# Shaping a nanobody against an rRNA methyltransferase

The target is the 23S rRNA (pseudouridine1915-N3)-methyltransferase from Clostridiaceae, an enzyme that methylates ribosomal RNA. The site spans a helix rich in charged side chains, a neighbouring strand and nearby loops.

Target sequence: MNQNFEVRIIAVGKLKESYLREAEDKLSTLLRKKVKLTLWEVPDEKTKEGASEKEIEKVKTLEGKKMLKHFLPSGKIVAMDLRGKKLKSGEFKRMIKKFSEEETAVQFVIGGSLGLSEEILSMAHQKISFGEMTYPHQLFRIMLLEELVKIEDRV

Starting nanobody (VHH, 124 residues): QVQLVESGGGLVQAGGSLRLSCAASERISANYAMGWFRQAPGKEREFVAAISWLDGSTDYADSVKGRFTISRDNNKNTISLQMNSLKPEDTAVYYCAAMRQGTDVSDLDEIDHWGQGTQVTVSS

A model of the two together, with the target as the first chain:
């Protein structure tokens, strides 16, 4: 990976806790030493307790439309989705290395608490998961940044 | 906690110019943008202009495009707002703000930090 390769992260929702914001900022600084990093945080849509399936789909659709504004014109799109492929750390590193050799950018999309819209999922070249445990969606961007920072550029 | 301190407000005649400054107490991360909002008496606080700490890109409310220019000084953690061709309807308290990239500026609850504000009065 190098400064000519862009990593874009498009995430729904704010990090509510200061320690998460600080972790994101520190990891972002470390990663920016290796690649061009852009991180876009779009506002989530408010959802009431017990929302209907139709209301949930509307929220996901509106969040997705906000995310689309920040997509790069080219590069791979990787969706963070619970039902995505569960990659080992070595597999993740190889995937990113391949993208950095073949593409100018990779874009990670992280939905809000209700997940990603079907429109965003249909655009993804890869769908990946960090496992089966249900974490608050805010932690996924921290975990993603940590995994990216850990990648060593080896031949 | 980041503290934002505005300066440069005052009284100016219509058609005149004024320059606002805002200093942040701490280094601003490239994940943030800084900007200006304003609130006239009896009205809701509204977006004026913002500048990204990542790449310096700018955004302006339609009502101020072509008249106002936002700029930054990364070394001093400051932004400035050059206000030209001022009109009486520009009279308001102007607030410095800091927000994450991608924030919807029409939703004031999404703004992370606010200054205390500085009064700008444009006389006819």
């Amino acid at each position: 990976m190098n400064q000519n390769f862009e990593v874009r992260i498009i995430a729904v929702g704010k990090l509510k806790e200061s320690y998460l914001r600080e972790a994101e900022d520190k990891l972002s600084t470390l990663l920016r030493k290796k690649v061009k990093l852009t991180l876009w945080e779009v506002p989530d849509e408010k959802t009431k307790e017990g929302a209907s399936e139709k209301e949930i789909e509307k929220v996901k659709t509106l969040e997705g439309k906000k995310m689309l504004k920040h997509f790069l014109p080219s590069g791979k799109i990787v969706a963070m989705d619970l039902r995505g492929k569960k990659l080992k750390s070595g597999e993740f590193k190889r995937m990113i290395k391949k993208f950095s050799e073949e593409e100018t950018a990779v874009q990670f999309v992280i939905g809000g608490s209700l997940g990603l819209s079907e429109e965003i999922l249909s655009m993804a070249h890869q769908k990946i998961s960090f496992g089966e445990m249900t974490y608050p969606h805010q932690l996924f961007r921290i975990m993603l940044l940590e995994e990216l920072v850990k990648i060593e550029d080896r031949v | 906690q980041v503290q934002l301190v505005e300066s440069g407000g005052g009284l100016v005649q219509a058609g005149g110019s004024l320059r606002l400054s805002c200093a942040a107490s701490e280094r601003i991360s490239a994940n943030y943008a800084m900007g200006w909002f304003r609130q006239a008496p009896g009205k809701e606080r509204e977006f004026v202009a913002a500048i990204s700490w990542l790449d310096g890109s700018t955004d302006y409310a339609d009502s101020v495009k072509g008249r106002f220019t936002i700029s930054r000084d990364n070394n001093k953690n400051t932004i400035s707002l050059q206000m030209n061709s001022l009109k009486p309807e520009d009279t308001a308290v102007y607030y410095c703000a800091a927000m994450r990239q991608g924030t919807d500026v029409s939703d004031l609850d999404e703004i992370d930090h606010w200054g205390q504000g500085t009064q700008v009065t444009v006389s006819s």

All structures and binding outcomes here are computed, not measured. Residues are numbered sequentially along each chain, without an antibody numbering scheme.

The nanobody begins with all three binding loops at the site. CDR1 meets the target helix around Asp25 and Arg32, CDR2 lies by target Thr38, and CDR3 reaches target Lys14, Glu24 and the stretch from Trp40 to Pro43. Every substitution is made in the binder, and each mutant is compared with its parent, the best design so far.

## 1. Position 30

Is alanine 30 to leucine favourable or unfavourable for binding? It is predicted to be favourable.

In CDR1, Ala30 only grazes target Arg32, whereas Leu30 packs against it. Arginine has a hydrocarbon stem beneath its charged tip, and the longer leucine probably makes better use of that surface. This mutant becomes the parent.

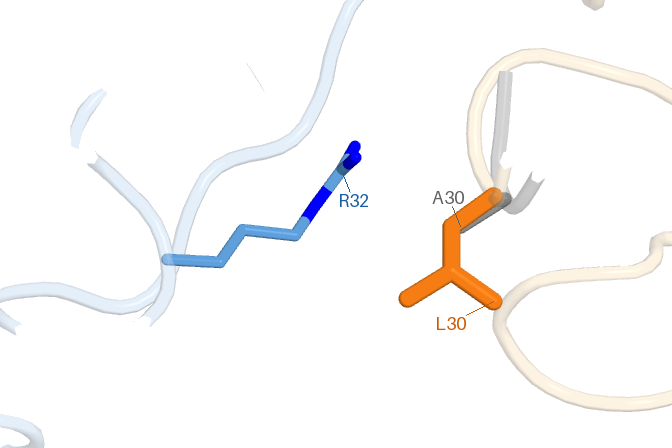
Alanine 30 to leucine beside target Arg32, with the old side chain gray, the new one orange and the target residue blue. The close-ups each come from a single predicted structure, whose polar contacts are dashed; a bond that most other predictions lack is treated as absent in the text.

## 2. Positions 54, 100, 102 and 104

Do leucine 54 to tryptophan, arginine 100 to tyrosine, glycine 102 to tyrosine and aspartate 104 to methionine together strengthen or weaken the complex? They weaken it in the model.

Binder Trp54 rests against target Thr29 and Arg32. Position 100 trades salt bridges with target Glu24, Asp25 and Glu41 for hydrogen bonds and wider packing, while binder Tyr102 and Met104 contact little or nothing. The pose shifts, and despite new contacts elsewhere, binder Leu30 loses its packing and binder Gln101 its backbone hydrogen bond to target Glu41. No single substitution can be blamed, and the parent stays.

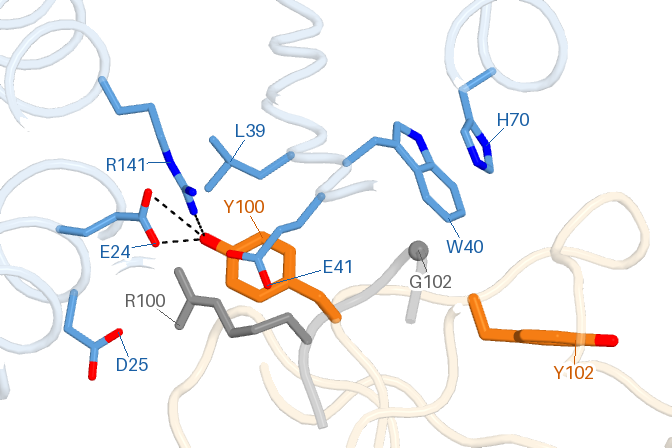
Arginine 100 to tyrosine and glycine 102 to tyrosine, with target Glu24, Asp25, Trp40 and Glu41.

## 3. Position 101

How does the glutamine 101 to phenylalanine mutant bind compared with the parent? It is predicted to bind far more weakly.

In CDR3, Gln101 lies against target Trp40 and forms a backbone-to-backbone hydrogen bond with target Glu41. The mutant cannot be placed reliably and is dropped. A rigid ring may fit poorly where the two backbones come so close.

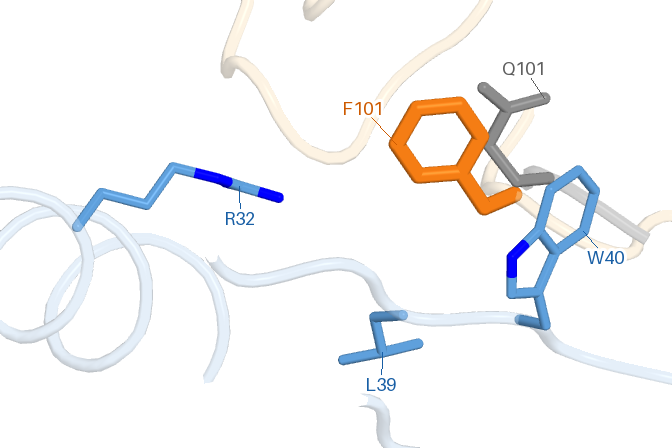
Glutamine 101 to phenylalanine, with target Arg32, Leu39 and Trp40.

## 4. Position 112

How does binding shift, if at all, with aspartate 112 to alanine? Predicted binding shifts downward.

Asp112 in CDR3 forms a salt bridge with target Lys14. Alanine cannot pair with that positive charge, which is the likely cost, although the mutant's pose is uncertain. Aspartate stays.

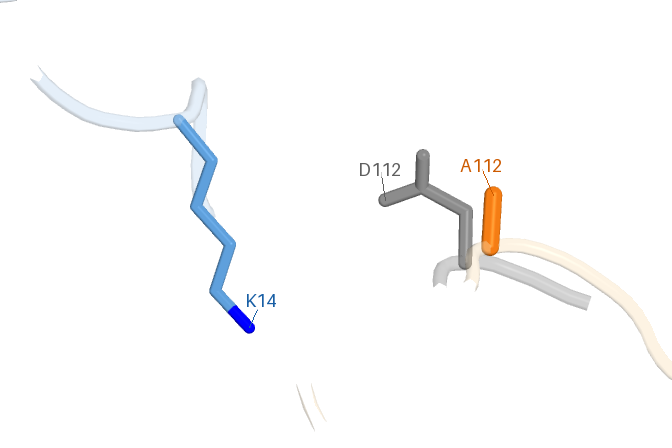
Aspartate 112 to alanine beside target Lys14.

## 5. Position 110

Is binding lost with glutamate 110 to glutamine? No, the model predicts a gain.

Glu110 in CDR3 packs against target Lys14 and Pro43 but sits near the like charge of target Asp44. Gln110 keeps the Pro43 contact and a backbone hydrogen bond to Lys14, though not the packing on that lysine. A neutral side chain of similar shape probably helps by relieving repulsion. This mutant becomes the parent.

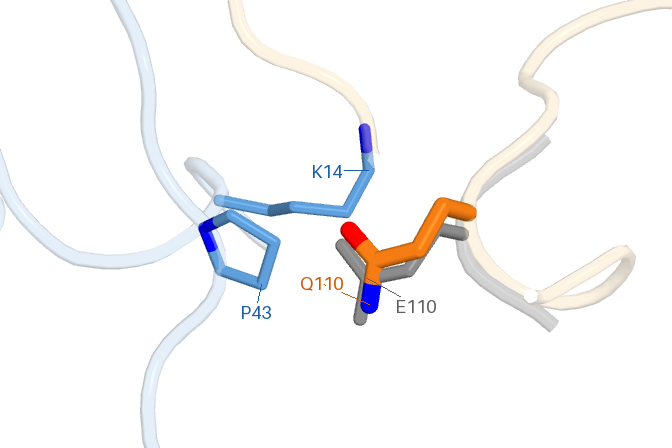
Glutamate 110 to glutamine, with target Lys14 and Pro43.

## 6. Positions 30, 54, 102 and 104

Is combining leucine 30 to phenylalanine, leucine 54 to phenylalanine, glycine 102 to asparagine and aspartate 104 to glutamate favourable or unfavourable? The prediction is strongly unfavourable.

The parent's Leu30 and Leu54 rest on target Arg32 and Thr38 respectively. Its Gly102 skims the target strand, and its Asp104 brushes target Pro43. All four residues grow, so crowding is plausible, but no dependable pose emerges and the cause is not isolated. None is kept.

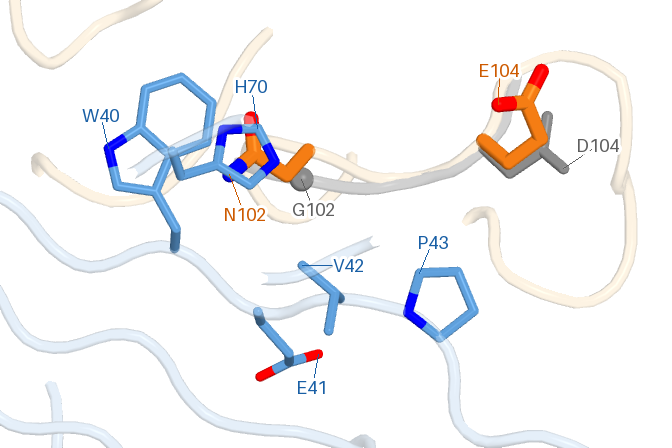
Glycine 102 to asparagine and aspartate 104 to glutamate, laid onto the parent's pose by target Trp40 to Pro43 and His70.

## 7. Position 100

Does arginine 100 to tyrosine alone strengthen or weaken the complex? It does neither appreciably, according to the model.

Binder Arg100 forms salt bridges with target Glu24 and Asp25. Tyrosine instead hydrogen-bonds to Glu24 and packs against target Arg21, Leu39 and Glu41. Target Asp25 gains a salt bridge with binder Arg27 but loses packing from binder Ser29 and a hydrogen bond from binder Asn31. These exchanges seem to cancel, and the parent stays.

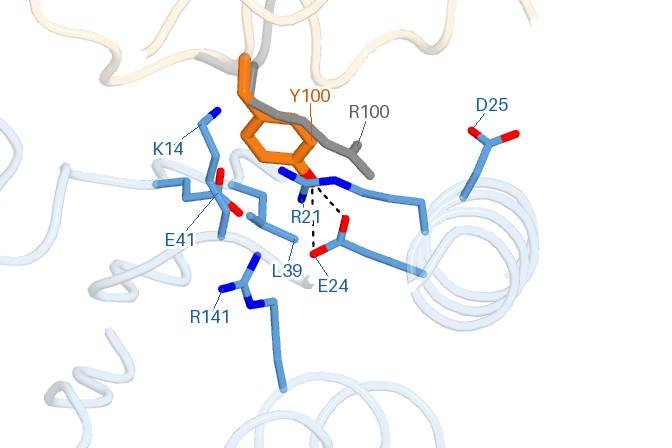
Arginine 100 to tyrosine among target Arg21, Glu24, Asp25, Leu39 and Glu41.

## 8. Position 102

How does the glycine 102 to aspartate mutant bind compared with the parent? It is expected to bind far more weakly.

Gly102 in CDR3 lightly touches target Trp40, Glu41, Val42, Pro43 and His70. The mutant has no trustworthy pose. There may be no room for a side chain here, and a negative charge near target Glu41 could add to the cost. Glycine stays.

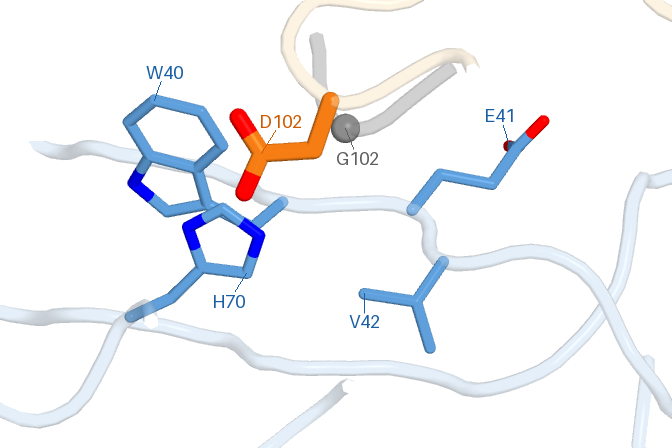
Glycine 102 to aspartate, laid onto the parent's pose by target Trp40, Glu41, Val42 and His70.

## 9. Position 30

How does binding shift, if at all, with leucine 30 to serine? Computed binding shifts downward.

Both side chains pack against target Arg32, so the contact alone does not explain the difference. Since leucine outperforms both alanine and serine, its larger nonpolar surface probably matters. Leucine stays.

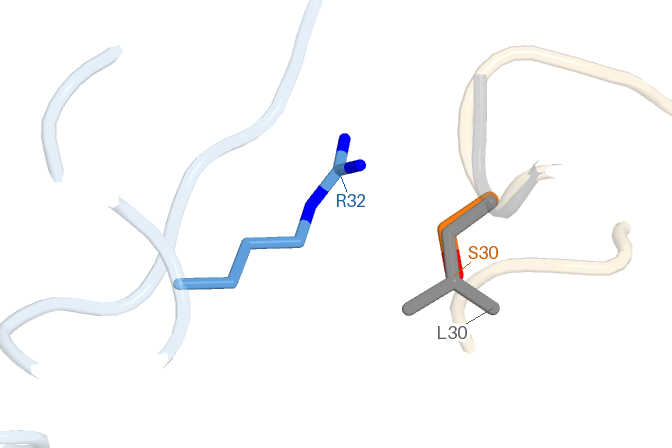
Leucine 30 to serine beside target Arg32.

## 10. Positions 33, 57, 100 and 109

Is binding lost with alanine 33 to serine, serine 57 to asparagine, arginine 100 to tyrosine and aspartate 109 to asparagine? No, predicted binding improves.

Binder Tyr100 replaces arginine's salt bridges with a hydrogen bond to target Glu24 and packs against target Arg21, Glu24 and Glu41. Contacts around target Asp25 rearrange as in mutant 7. Binder positions 33, 57 and 109 make no lasting target contact before or after. Tyrosine alone looks neutral, so the gain seems to need at least one companion substitution, but the contacts do not reveal which or why. All four pass into the new parent.

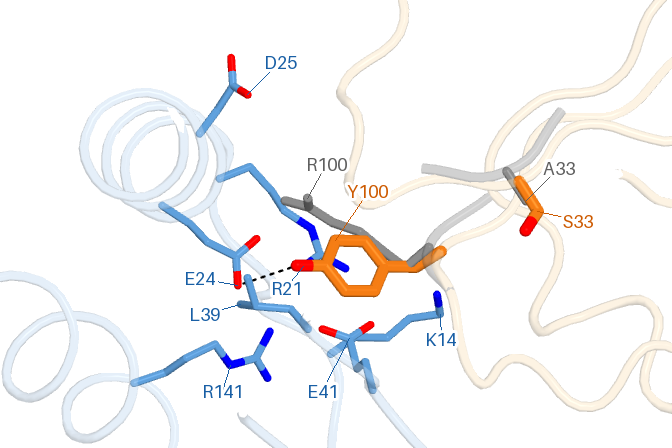
Arginine 100 to tyrosine and alanine 33 to serine, with target Arg21, Glu24, Asp25 and Glu41.

## 11. Position 32

Is tyrosine 32 to arginine favourable or unfavourable for binding? It is predicted to be highly unfavourable.

Tyr32 in CDR1 makes only glancing contact with target Arg21. Another arginine could bring two positive charges together, though the model offers no reliable pose to confirm this. Tyrosine stays.

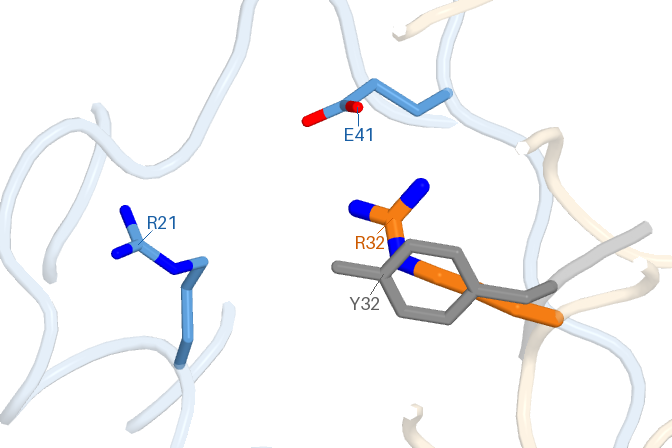
Tyrosine 32 to arginine, with target Arg21 and Glu41.

## 12. Position 100

Does tyrosine 100 to glutamate strengthen or weaken the complex? It greatly weakens the modelled complex.

Binder Tyr100 hydrogen-bonds to target Glu24 and lies against target Arg21 and Glu41. Glutamate removes the ring and brings a negative charge toward two acidic residues. Repulsion is a reasonable inference, although the mutant's placement is unresolved. The parent stays.

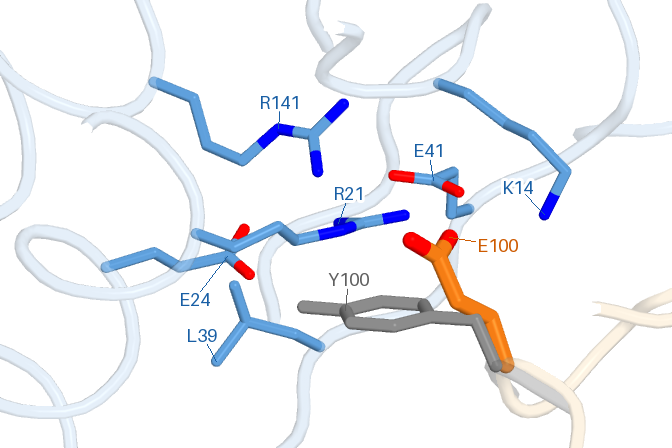
Tyrosine 100 to glutamate, laid onto the parent's pose among target Arg21, Glu24, Leu39 and Glu41.

## 13. Position 100

How does the tyrosine 100 to histidine mutant bind compared with the parent? It is predicted to bind more tightly.

Binder His100 keeps the hydrogen bond to target Glu24 and packs against target Arg21, Leu39 and Glu41. Target Arg21 also gains a hydrogen bond with binder Tyr32 and a salt bridge with binder Asp112, while binder Ser29 again packs against target Asp25. The smaller polar ring may let these neighbours settle closer. This mutant becomes the parent.

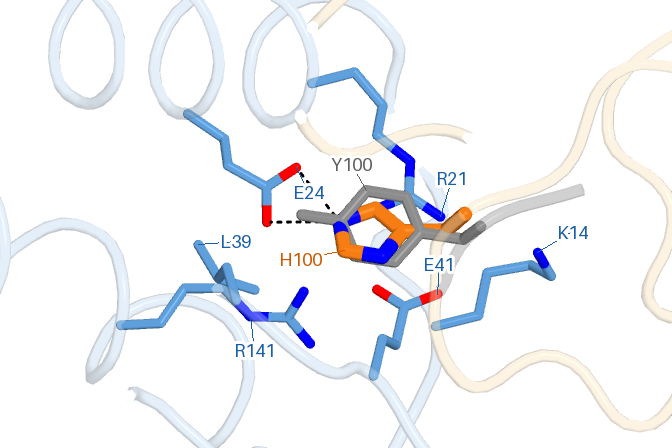
Tyrosine 100 to histidine among target Arg21, Glu24, Leu39 and Glu41.

## 14. Positions 29, 101, 103 and 109

How does binding shift, if at all, with serine 29 to glutamine, glutamine 101 to serine, threonine 103 to tyrosine and asparagine 109 to serine? Predicted binding falls sharply.

The parent's Ser29 hydrogen-bonds to target Asp25, and its Gln101 engages target Trp40 and Glu41. Its Thr103 only brushes that glutamate, and its Asn109 has no steady partner. Disturbing the first two positions may be the cost, but with four changes and no credible pose, the cause stays open. None is kept.

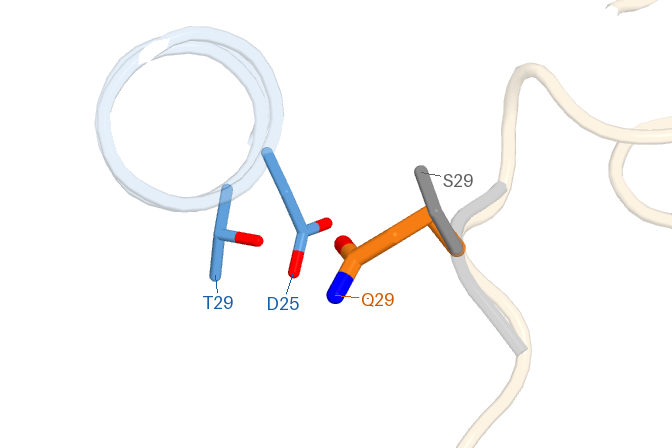
Serine 29 to glutamine, laid onto the parent's pose by target Asp25 and Thr29.

## 15. Position 31

Is binding lost with asparagine 31 to lysine? Yes, computed binding declines steeply.

Asn31 in CDR1 hydrogen-bonds to target Ser28 and Arg32 and rests against target Leu39. Its compact amide can both donate and accept hydrogen bonds. Lysine is longer, only donates, and may repel target Arg32, though the mutant cannot be positioned with confidence. Asparagine stays.

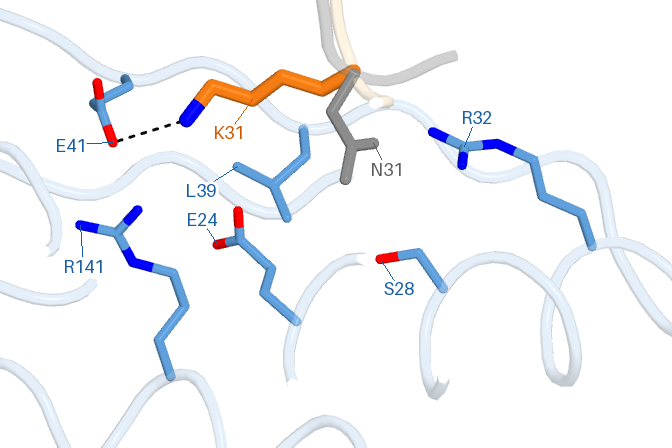
Asparagine 31 to lysine, with target Ser28, Arg32 and Leu39.

## 16. Position 102

Is glycine 102 to asparagine alone favourable or unfavourable? The model finds it strongly unfavourable.

The parent's Gly102 lies along the target strand and near target His70, while the mutant yields no settled pose. Because neutral asparagine fares badly just as aspartate does, size or backbone shape is a likelier cause than charge alone. This substitution may also contribute to the result for mutant 6. Glycine stays.

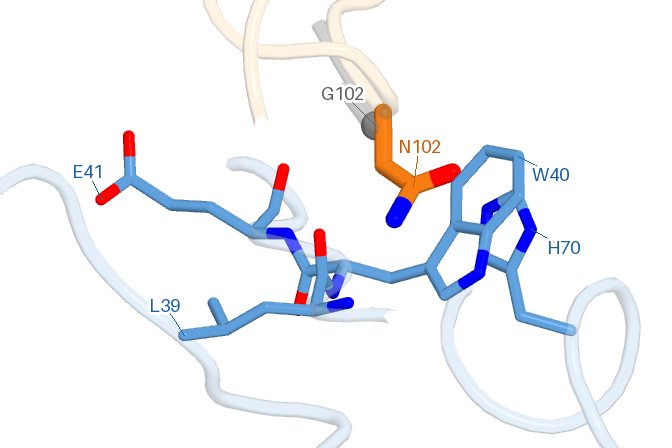
Glycine 102 to asparagine, laid onto the parent's pose by target Leu39, Trp40, Glu41 and His70.

## 17. Positions 27, 32, 54 and 112

Do arginine 27 to lysine, tyrosine 32 to histidine, leucine 54 to tyrosine and aspartate 112 to glutamate together strengthen or weaken the complex? They are predicted to weaken it greatly.

Position 27 loses its salt bridge with target Asp25, and position 32 its hydrogen bond to target Arg21. Position 112 loses its salt bridges with target Lys14 and Arg21 and ends up near the like charge of target Glu41. Binder His100 and Gln110 also lose contacts. New ones, including binder Tyr54 against target Arg32 and Thr38, apparently cannot compensate. No single cause is isolated, but preserving a charge need not preserve its pairing. The parent stays.

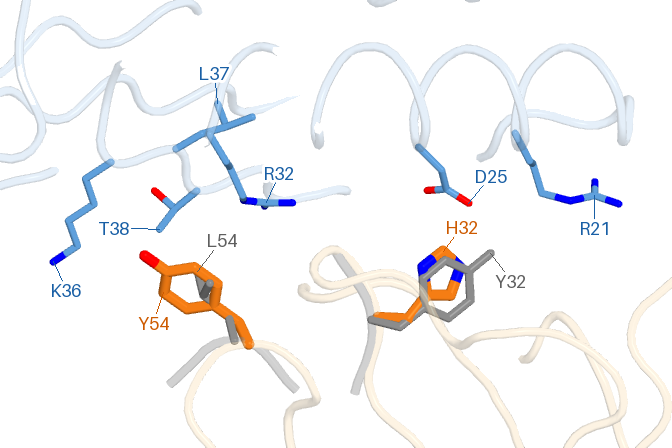
Leucine 54 to tyrosine and tyrosine 32 to histidine, with target Arg21, Asp25, Arg32 and Thr38.

## What this target wants from a binder

The best design overall is mutant 13, which has a confidently modelled interface and is predicted to bind far better than the start. It carries alanine 30 to leucine, alanine 33 to serine, serine 57 to asparagine, arginine 100 to histidine, aspartate 109 to asparagine and glutamate 110 to glutamine.

Final sequence: QVQLVESGGGLVQAGGSLRLSCAASERISLNYSMGWFRQAPGKEREFVAAISWLDGNTDYADSVKGRFTISRDNNKNTISLQMNSLKPEDTAVYYCAAMHQGTDVSDLNQIDHWGQGTQVTVSS

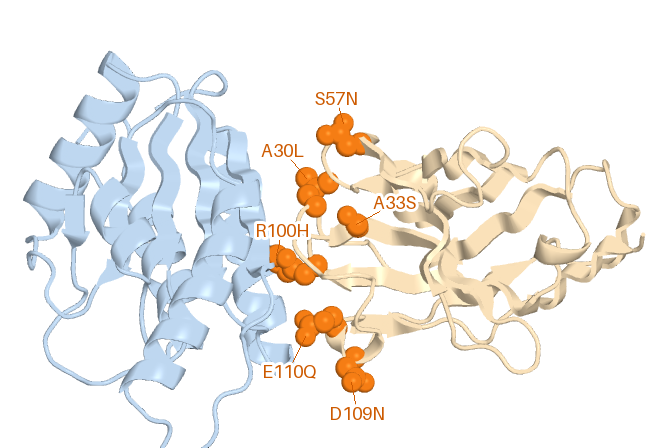
The whole final complex, with the target pale blue, the binder pale orange and side chains that differ from the start as orange spheres.

The predictions favour an interface carried by CDR1 and CDR3. In CDR1, they favour nonpolar leucine at 30 against target Arg32 and a compact amide at 31 for target Ser28 and Arg32. Binder Arg27 and Ser29 hold target Asp25, and binder Tyr32 hydrogen-bonds to target Arg21.

In CDR3, they favour histidine's small polar ring at 100, glutamine at 101 against target Trp40, and glycine at 102. Charge preferences are local: neutral glutamine suits position 110 near target Asp44, while aspartate suits position 112 beside target Lys14 and Arg21.

The predictions argue against adding a side chain at 102, phenylalanine at 101, small residues at 30 and removing the acid at 112. They also disfavour charges that would face their like on the target, namely positive residues at 31 or 32 and glutamate at 100 or 110.